# Mutating a nanobody against proteasome assembly chaperone 3

A methionine, its flexible, sulfur-containing side chain set where a loop meets a helix, marked the site studied on proteasome assembly chaperone 3 from Nitrososphaerota. All structures and binding effects described here came from computational prediction, not from experiments.

Target sequence: MTDKLVDEILSLNDELFHLSILKYTNGYLVSVSEGKEPTLGSISLSLKQSNLVNTTIITPSLFSPMVPQLVSELASESSNGIGISSVYLTKDLKPDTVISIIETIKSHLKKL

Starting nanobody: EVQLVESGGGLVQAGGSLRLSCVASGITIGGSPMAWYRQPPGNERDWVATIFQEELTYADSVKGRFTVSRDNAKNTLYLQMNSLEPEDTATYYCWDYFEVIWGQGTLVTVSS

In silico complex, binder last:
């Protein structure tokens, strides 16, 4: 099961995030939540067909859609299929924290 | 191979202006979130500006003086730097959030 699932707490810049990744045969579902608890937030859907990735924001957030869109697109690209993201934030993230989250997700997706 | 190549740095007197370019190859930068960072001599890398779709955000220290923009036809990210101060002396890097890559950097030196 560990080859198909990521479930961990990240400590980044003195803040905690819950990261979940579920692998499907045709995609990934990636959840990032501020805090220790998995919480649904802004949801984006990305689909890669051939060399094109199309993204739809399903549930807009009070904050920038950049993180949910990045996460779903990375998931879609990595699986050559469907990427779904849920990103729960109570504030906009510092740019360096965004970099760290994305690097962590990309590293996990390479292993899966 | 995906590459980001910065150019346009140099020596300029305080109060002057420079325009930096970051040319991308191996990807189309159209909708990808991108940023400018800078590393002053002997210091850590600092965030300068981010472009995501039509959203432009800036560090407080450069707000009103720097403008980030993108020319999709030339696959190029720009940083227009006006009213330069000696504190702006740094190596400037462009960053692509989706590809998770840095350019090689271009040095800006602002003399008194």
């Amino acid at each position: 099961m560990t080859d198909k699932l990521v479930d961990e707490i990240l400590s980044l810049n003195d803040e905690l995030f819950h990261l979940s990744i579920l692998k499907y045969t045709n995609g990934y579902l990636v959840s990032v939540s501020e805090g220790k608890e998995p919480t649904l937030g802004s949801i984006s859907l990305s689909l890669k067909q051939s060399n094109l990735v199309n993204t739809t924001i399903i549930t807009p957030s009070l904050f920038s859609p950049m993180v949910p869109q990045l996460v779903s697109e990375l998931a879609s690209e990595s699986s050559n299929g469907i990427g779904i993201s849920s990103v729960y934030l109570t504030k906009d993230l510092k740019p360096d924290t965004v970099i760290s989250i994305i690097e962590t997700i990309k590293s996990h997706l390479k292993k899966l | 191979e995906v590459q980001l190549v910065e150019s346009g740095g140099g020596l300029v007197q305080a109060g002057g202006s420079l325009r930096l370019s970051c040319v991308a190859s191996g990807i189309t930068i159209g909708g990808s979130p991108m940023a400018w960072y800078r590393q002053p001599p002997g210091n850590e890398r600092d965030w300068v500006a981010t472009i995501f779709q039509e959203e432009l955000t800036y560090a407080d220290s450069v707000k009103g003086r720097f403008t980030v923009s993108r020319d999709n036809a030339k696959n190029t990210l720009y940083l227009q730097m006006n009213s330069l101060e000696p504190e702006d002396t740094a190596t400037y890097y462009c960053w692509d959030y989706f590809e998770v890559i840095w350019g090689q950097g271009t040095l800006v030196t602002v003399s008194s």

Residues were numbered sequentially along each chain, not by an antibody scheme. The target's methionine, Met66, lay against the binder's Pro33, Phe52 and Tyr97, from the loops CDR1, CDR2 and CDR3 respectively. Aromatic framework residues met the target's Pro95, Asp96 and Ile99. Each trial mutated the best design so far, called the baseline, and was compared with it.

## 1. P33E + Y97S + F98L

P33E + Y97S + F98L was predicted to weaken binding greatly. The binder's Pro33 and Tyr97 had covered target Met66 and Leu70, with Tyr97 also reaching Val98 and Ile99, while Phe98 lay against target Glu73, Leu74 and Glu77. The variant had no reliable pose. Removing the tyrosine ring or placing a charge beside nonpolar residues may have been responsible.

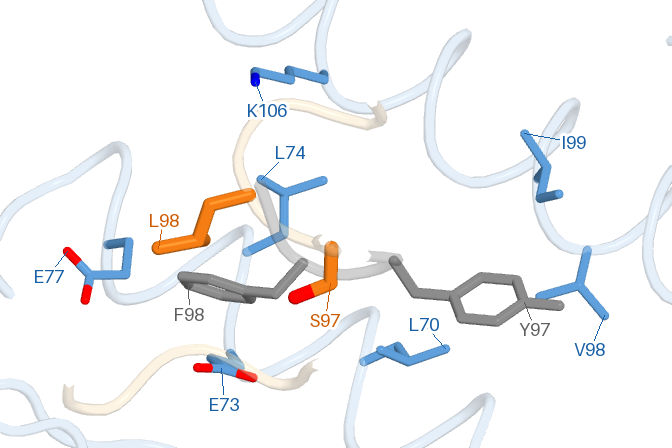
F98L and Y97S (old side chains gray, new orange) are shown with target residues (blue) including Leu70, Leu74 and Ile99. Each close-up shows one of several predicted models, with close polar atoms joined by dashes; the discussion ignores those that don't recur across predictions.

## 2. E55L

E55L alone sharply weakened predicted binding. Glu55 in CDR2 had hydrogen-bonded to Ser64 in a target loop, and the mutant could not be placed with confidence. Leucine's side chain cannot form that bond, which suggested a need for polarity here.

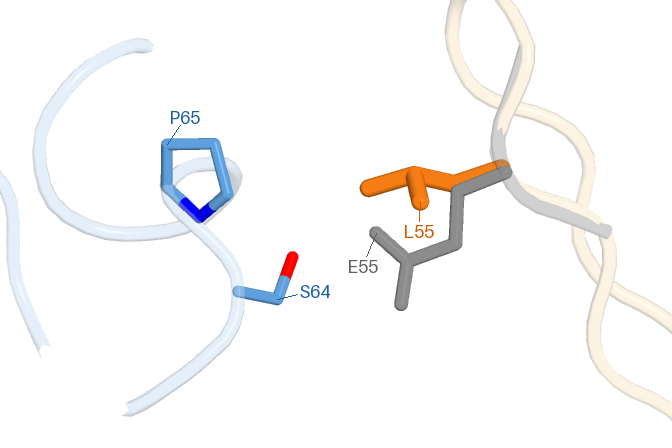
E55L is overlaid on the baseline's pose beside target Ser64 and Pro65.

## 3. V100L

V100L was predicted to strengthen binding and entered the baseline. Val100 in CDR3 had rested against target Glu103 and Lys106. Leucine kept those contacts and also reached Ile102, so its extra length probably buried more hydrophobic surface.

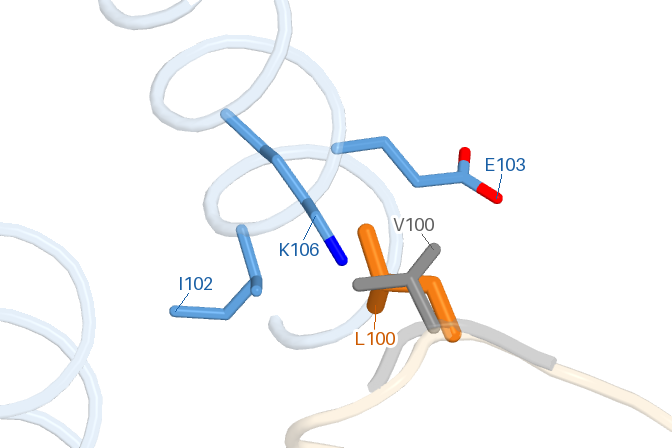
V100L is shown with target Ile102, Glu103 and Lys106.

## 4. Q53R

Q53R left predicted binding essentially unchanged and was not kept. Arginine hydrogen-bonded to target Gln69 as glutamine had, and the binder's Glu55 settled against target Ser64. Either long polar side chain apparently served at this CDR2 position.

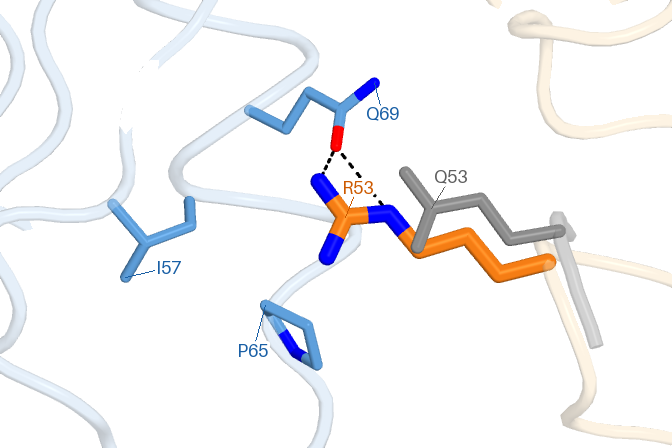
Q53R is shown with target Ile57, Pro65 and Gln69.

## 5. T50L + F52Y + Q53L

With T50L + F52Y + Q53L, predicted binding weakened markedly. In CDR2, Thr50 had only grazed target Met66, Phe52 had covered Pro65, Met66 and Gln69, and Gln53 had hydrogen-bonded to Gln69. No dependable pose emerged. The loss of a polar group at position 53 was a plausible cause, though not separable from the other changes.

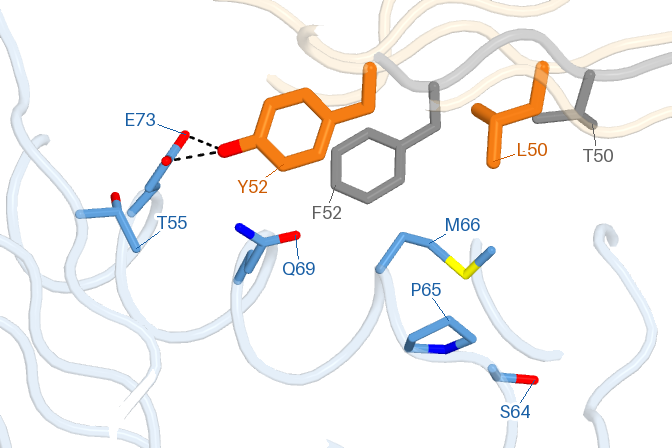
F52Y and T50L appear near target Pro65, Met66 and Gln69.

## 6. P33Y + T50R + F52I

P33Y + T50R + F52I was predicted to weaken binding severely. The original residues all bordered target Met66, Thr50 only marginally. Tyrosine and arginine may have crowded the methionine while isoleucine removed a flat aromatic face, but the new pose was too uncertain to tell.

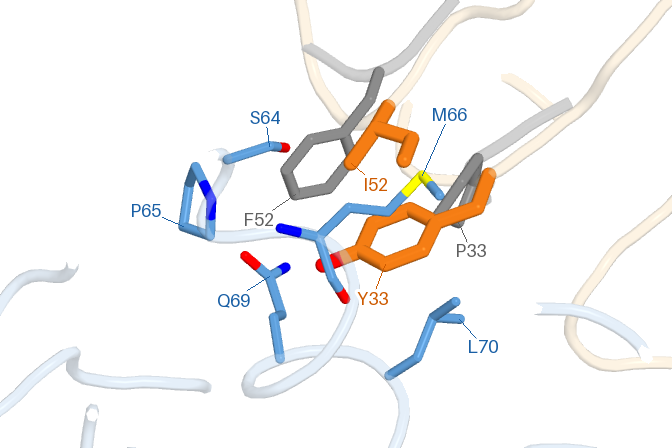
F52I and P33Y are overlaid on the baseline's pose near target Pro65, Met66 and Leu70.

## 7. P33A

P33A strengthened predicted binding and was carried forward. Alanine touched target Met66 and Leu70 just as proline had, and the backbone of the binder's Phe98 gained a hydrogen bond to target Lys106. A smaller, less constrained residue in CDR1 may have let the loops seat more favorably.

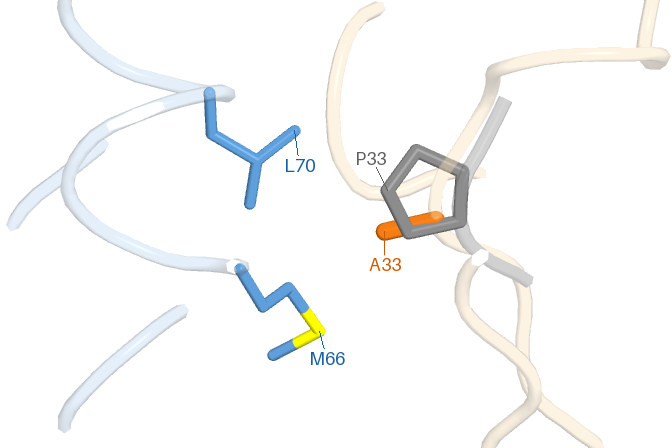
P33A is shown with target Met66 and Leu70.

## 8. E99P

For E99P, the prediction was much weaker binding. Glu99 in CDR3 had by now only brushed target Lys106. Proline made a backbone hydrogen bond to that lysine, while the binder's Phe98 lost its own. This exchange hardly explained so large an effect; proline may have strained the loop.

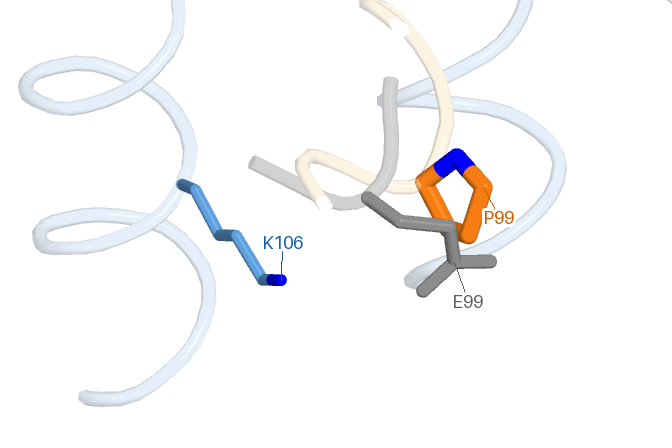
E99P is shown beside target Lys106.

## 9. F52M + E55L + E99W

F52M + E55L + E99W was predicted to weaken binding substantially. The mutations removed the ring over target Pro65 and Met66, took away Ser64's hydrogen-bond partner and added bulk near Lys106, leaving no trustworthy pose. Given trial 2, E55L alone might have been enough.

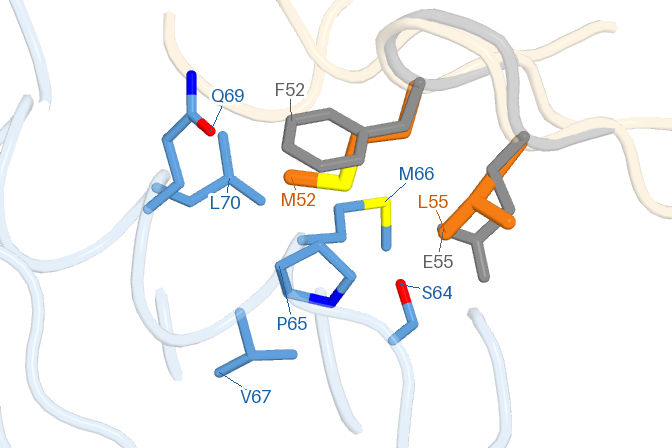
F52M and E55L are overlaid on the baseline's pose near target Ser64, Pro65 and Met66.

## 10. Q53R + F98L

Together, Q53R + F98L strengthened predicted binding, and both joined the baseline. Arg53 preserved the hydrogen bond to target Gln69. Leu98 stayed against target Glu73 and Leu74 but gave up phenylalanine's contact with Glu77 and its backbone bond to Lys106, so the contacts did not account for the gain. Q53R had been neutral alone, which hinted at a role for leucine, but that trial preceded P33A.

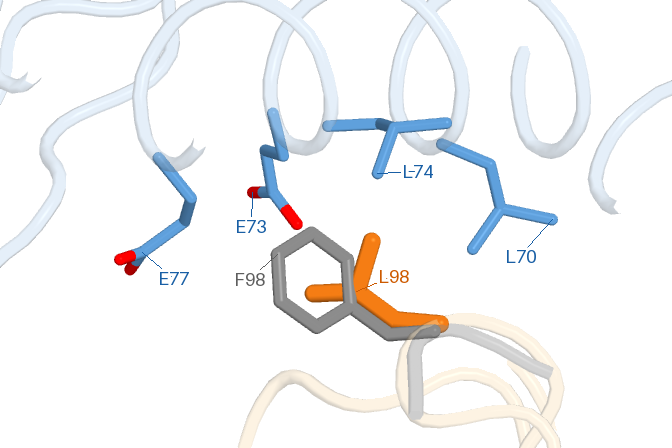
F98L is shown with target Leu70, Glu73, Leu74 and Glu77.

## 11. R53N + Y97W + L100N

R53N + Y97W + L100N greatly weakened predicted binding, and the pose became uncertain. Asparagine may have been too short to replace Arg53 at target Gln69, and too polar to replace Leu100 against target Ile102. Tryptophan may also have fitted poorly in Tyr97's place among target Met66, Leu70, Val98 and Ile99.

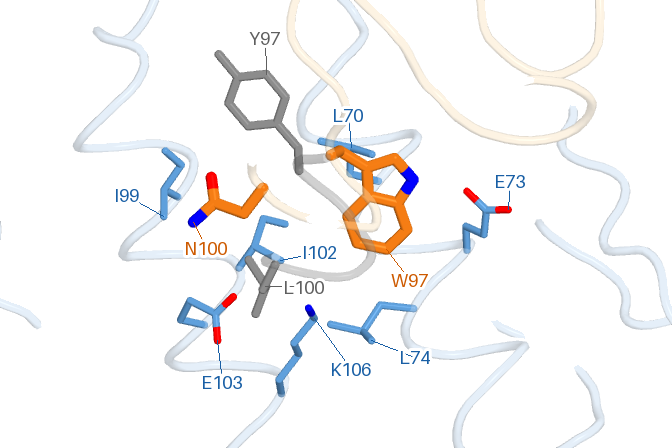
Y97W and L100N appear with target Leu70, Ile99, Ile102 and Lys106.

## 12. T50Y + E55D

Predicted binding was far weaker after T50Y + E55D. Tyr50 lay against target Met66, as Thr50 did in this baseline, but the binder's Tyr97 lost its contact with the methionine. Asp55 kept the hydrogen bond to target Ser64 without glutamate's additional packing. Crowding by the new ring, the shorter reach of aspartate, or both could have contributed.

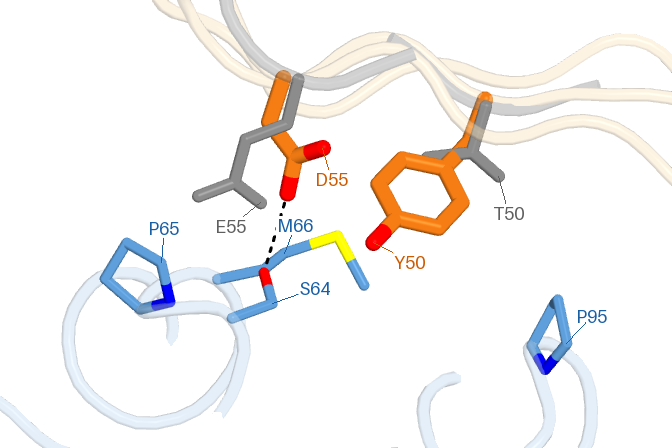
E55D and T50Y are shown with target Ser64, Pro65, Met66 and Pro95.

## 13. R53Q + L100M

R53Q + L100M was predicted to weaken binding. Gln53 still hydrogen-bonded to target Gln69. Met100 retained target Ile102 and Glu103 but lost Lys106, which bonded to the backbone of the binder's Glu99. Branched leucine may have fitted this helix better than flexible methionine, although the reversal at position 53 could also have mattered.

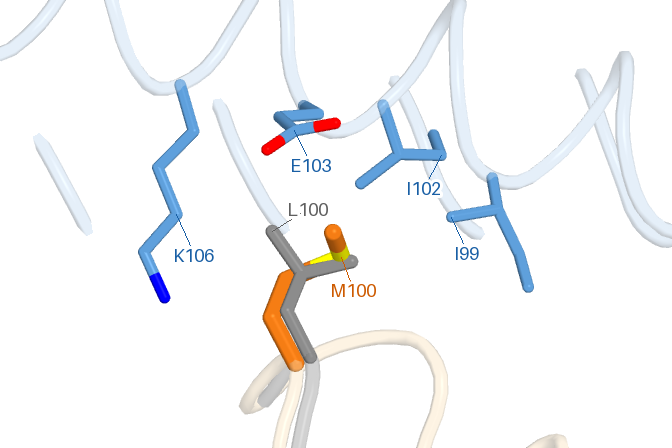
L100M is shown with target Ile99, Ile102, Glu103 and Lys106.

## 14. F52L + L98F + L100R

F52L + L98F + L100R weakened predicted binding sharply and yielded no reliable pose. Besides restoring phenylalanine at position 98, it removed the ring that had covered target Pro65 and Met66. It also put a positive charge where Leu100 had met target Ile102 and Lys106, probably an unfavorable setting for arginine.

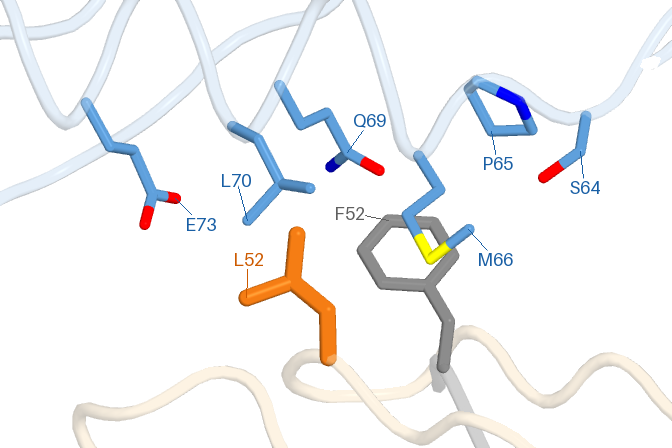
F52L appears near target Pro65, Met66 and Gln69.

## 15. R53S

The single mutation R53S was predicted to weaken binding greatly. Arginine had hydrogen-bonded to target Gln69, whereas serine made no lasting contact, and the binder's Glu55 lost its packing against target Ser64. Since glutamine had also made the bond to Gln69, serine probably lacked the necessary reach.

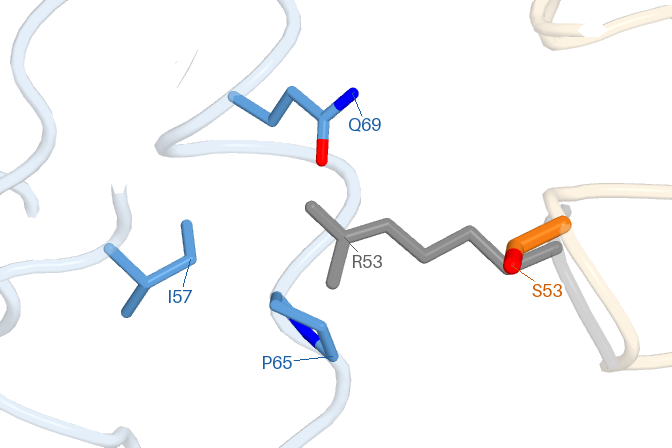
R53S is shown with target Ile57, Pro65 and Gln69.

## 16. T28N + G30D + E99N

T28N + G30D + E99N was predicted to strengthen binding and became the baseline. CDR1 positions 28 and 30 had no persistent target contact before or after, and Asn99 only skimmed target Lys106, like Glu99. However, the backbone of the binder's Gly31 gained a hydrogen bond to target Gln69, while Leu100 lost contact with Lys106. A reshaped CDR1 was one possible explanation, but no single mutation could be credited.

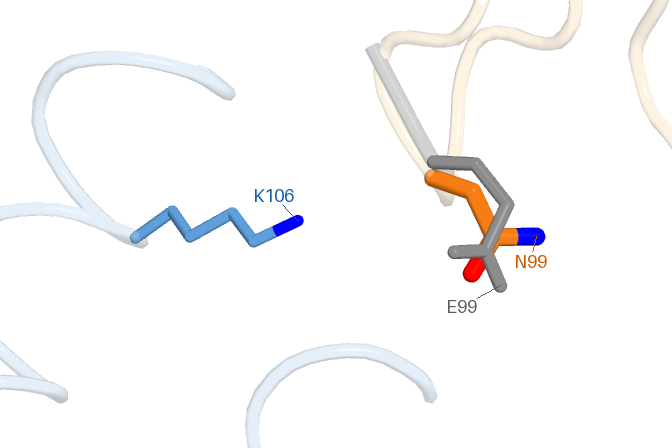
E99N is shown beside target Lys106.

## The resulting design and the target's preferences

The best design came from trial 16 and carried T28N + G30D + P33A + Q53R + F98L + E99N + V100L. It was predicted to bind far more strongly than the starting nanobody, with a confidently modelled interface.

Final nanobody: EVQLVESGGGLVQAGGSLRLSCVASGINIDGSAMAWYRQPPGNERDWVATIFREELTYADSVKGRFTVSRDNAKNTLYLQMNSLEPEDTATYYCWDYLNLIWGQGTLVTVSS

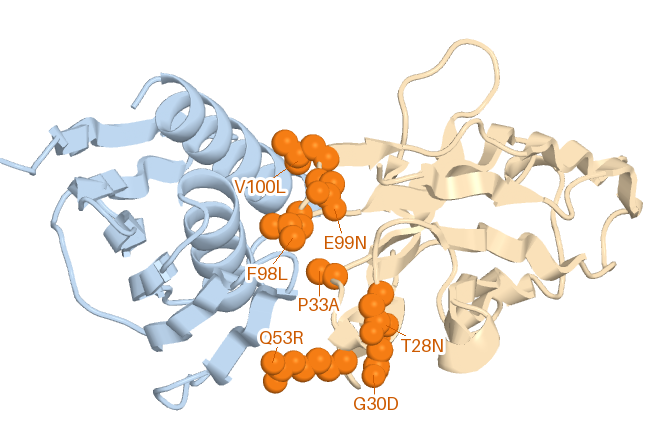
The final complex is shown with the target pale blue, the binder pale orange and side chains that differ from the start as orange spheres.

The predictions favored a largely nonpolar cover over target Met66 and Leu70, formed by the binder's small Ala33 and Thr50, aromatic Phe52 and Tyr97, and aliphatic Leu98. Leu100 extended this surface to target Ile102. The binder's Tyr37, Trp47 and Trp95 met the patch formed by target Pro95, Asp96 and Ile99, but were never varied. At the polar edge, the predictions favored long hydrogen-bonding side chains, Arg53 for target Gln69 and Glu55 for target Ser64.

On their own, serine at binder position 53, leucine at 55 and proline at 99 were each strongly disfavored. With less certainty, because these were tried only in combinations, the predictions also favored avoiding bulky or charged residues at 33 and 50, replacements for Phe52 or Tyr97, and polar side chains at 100.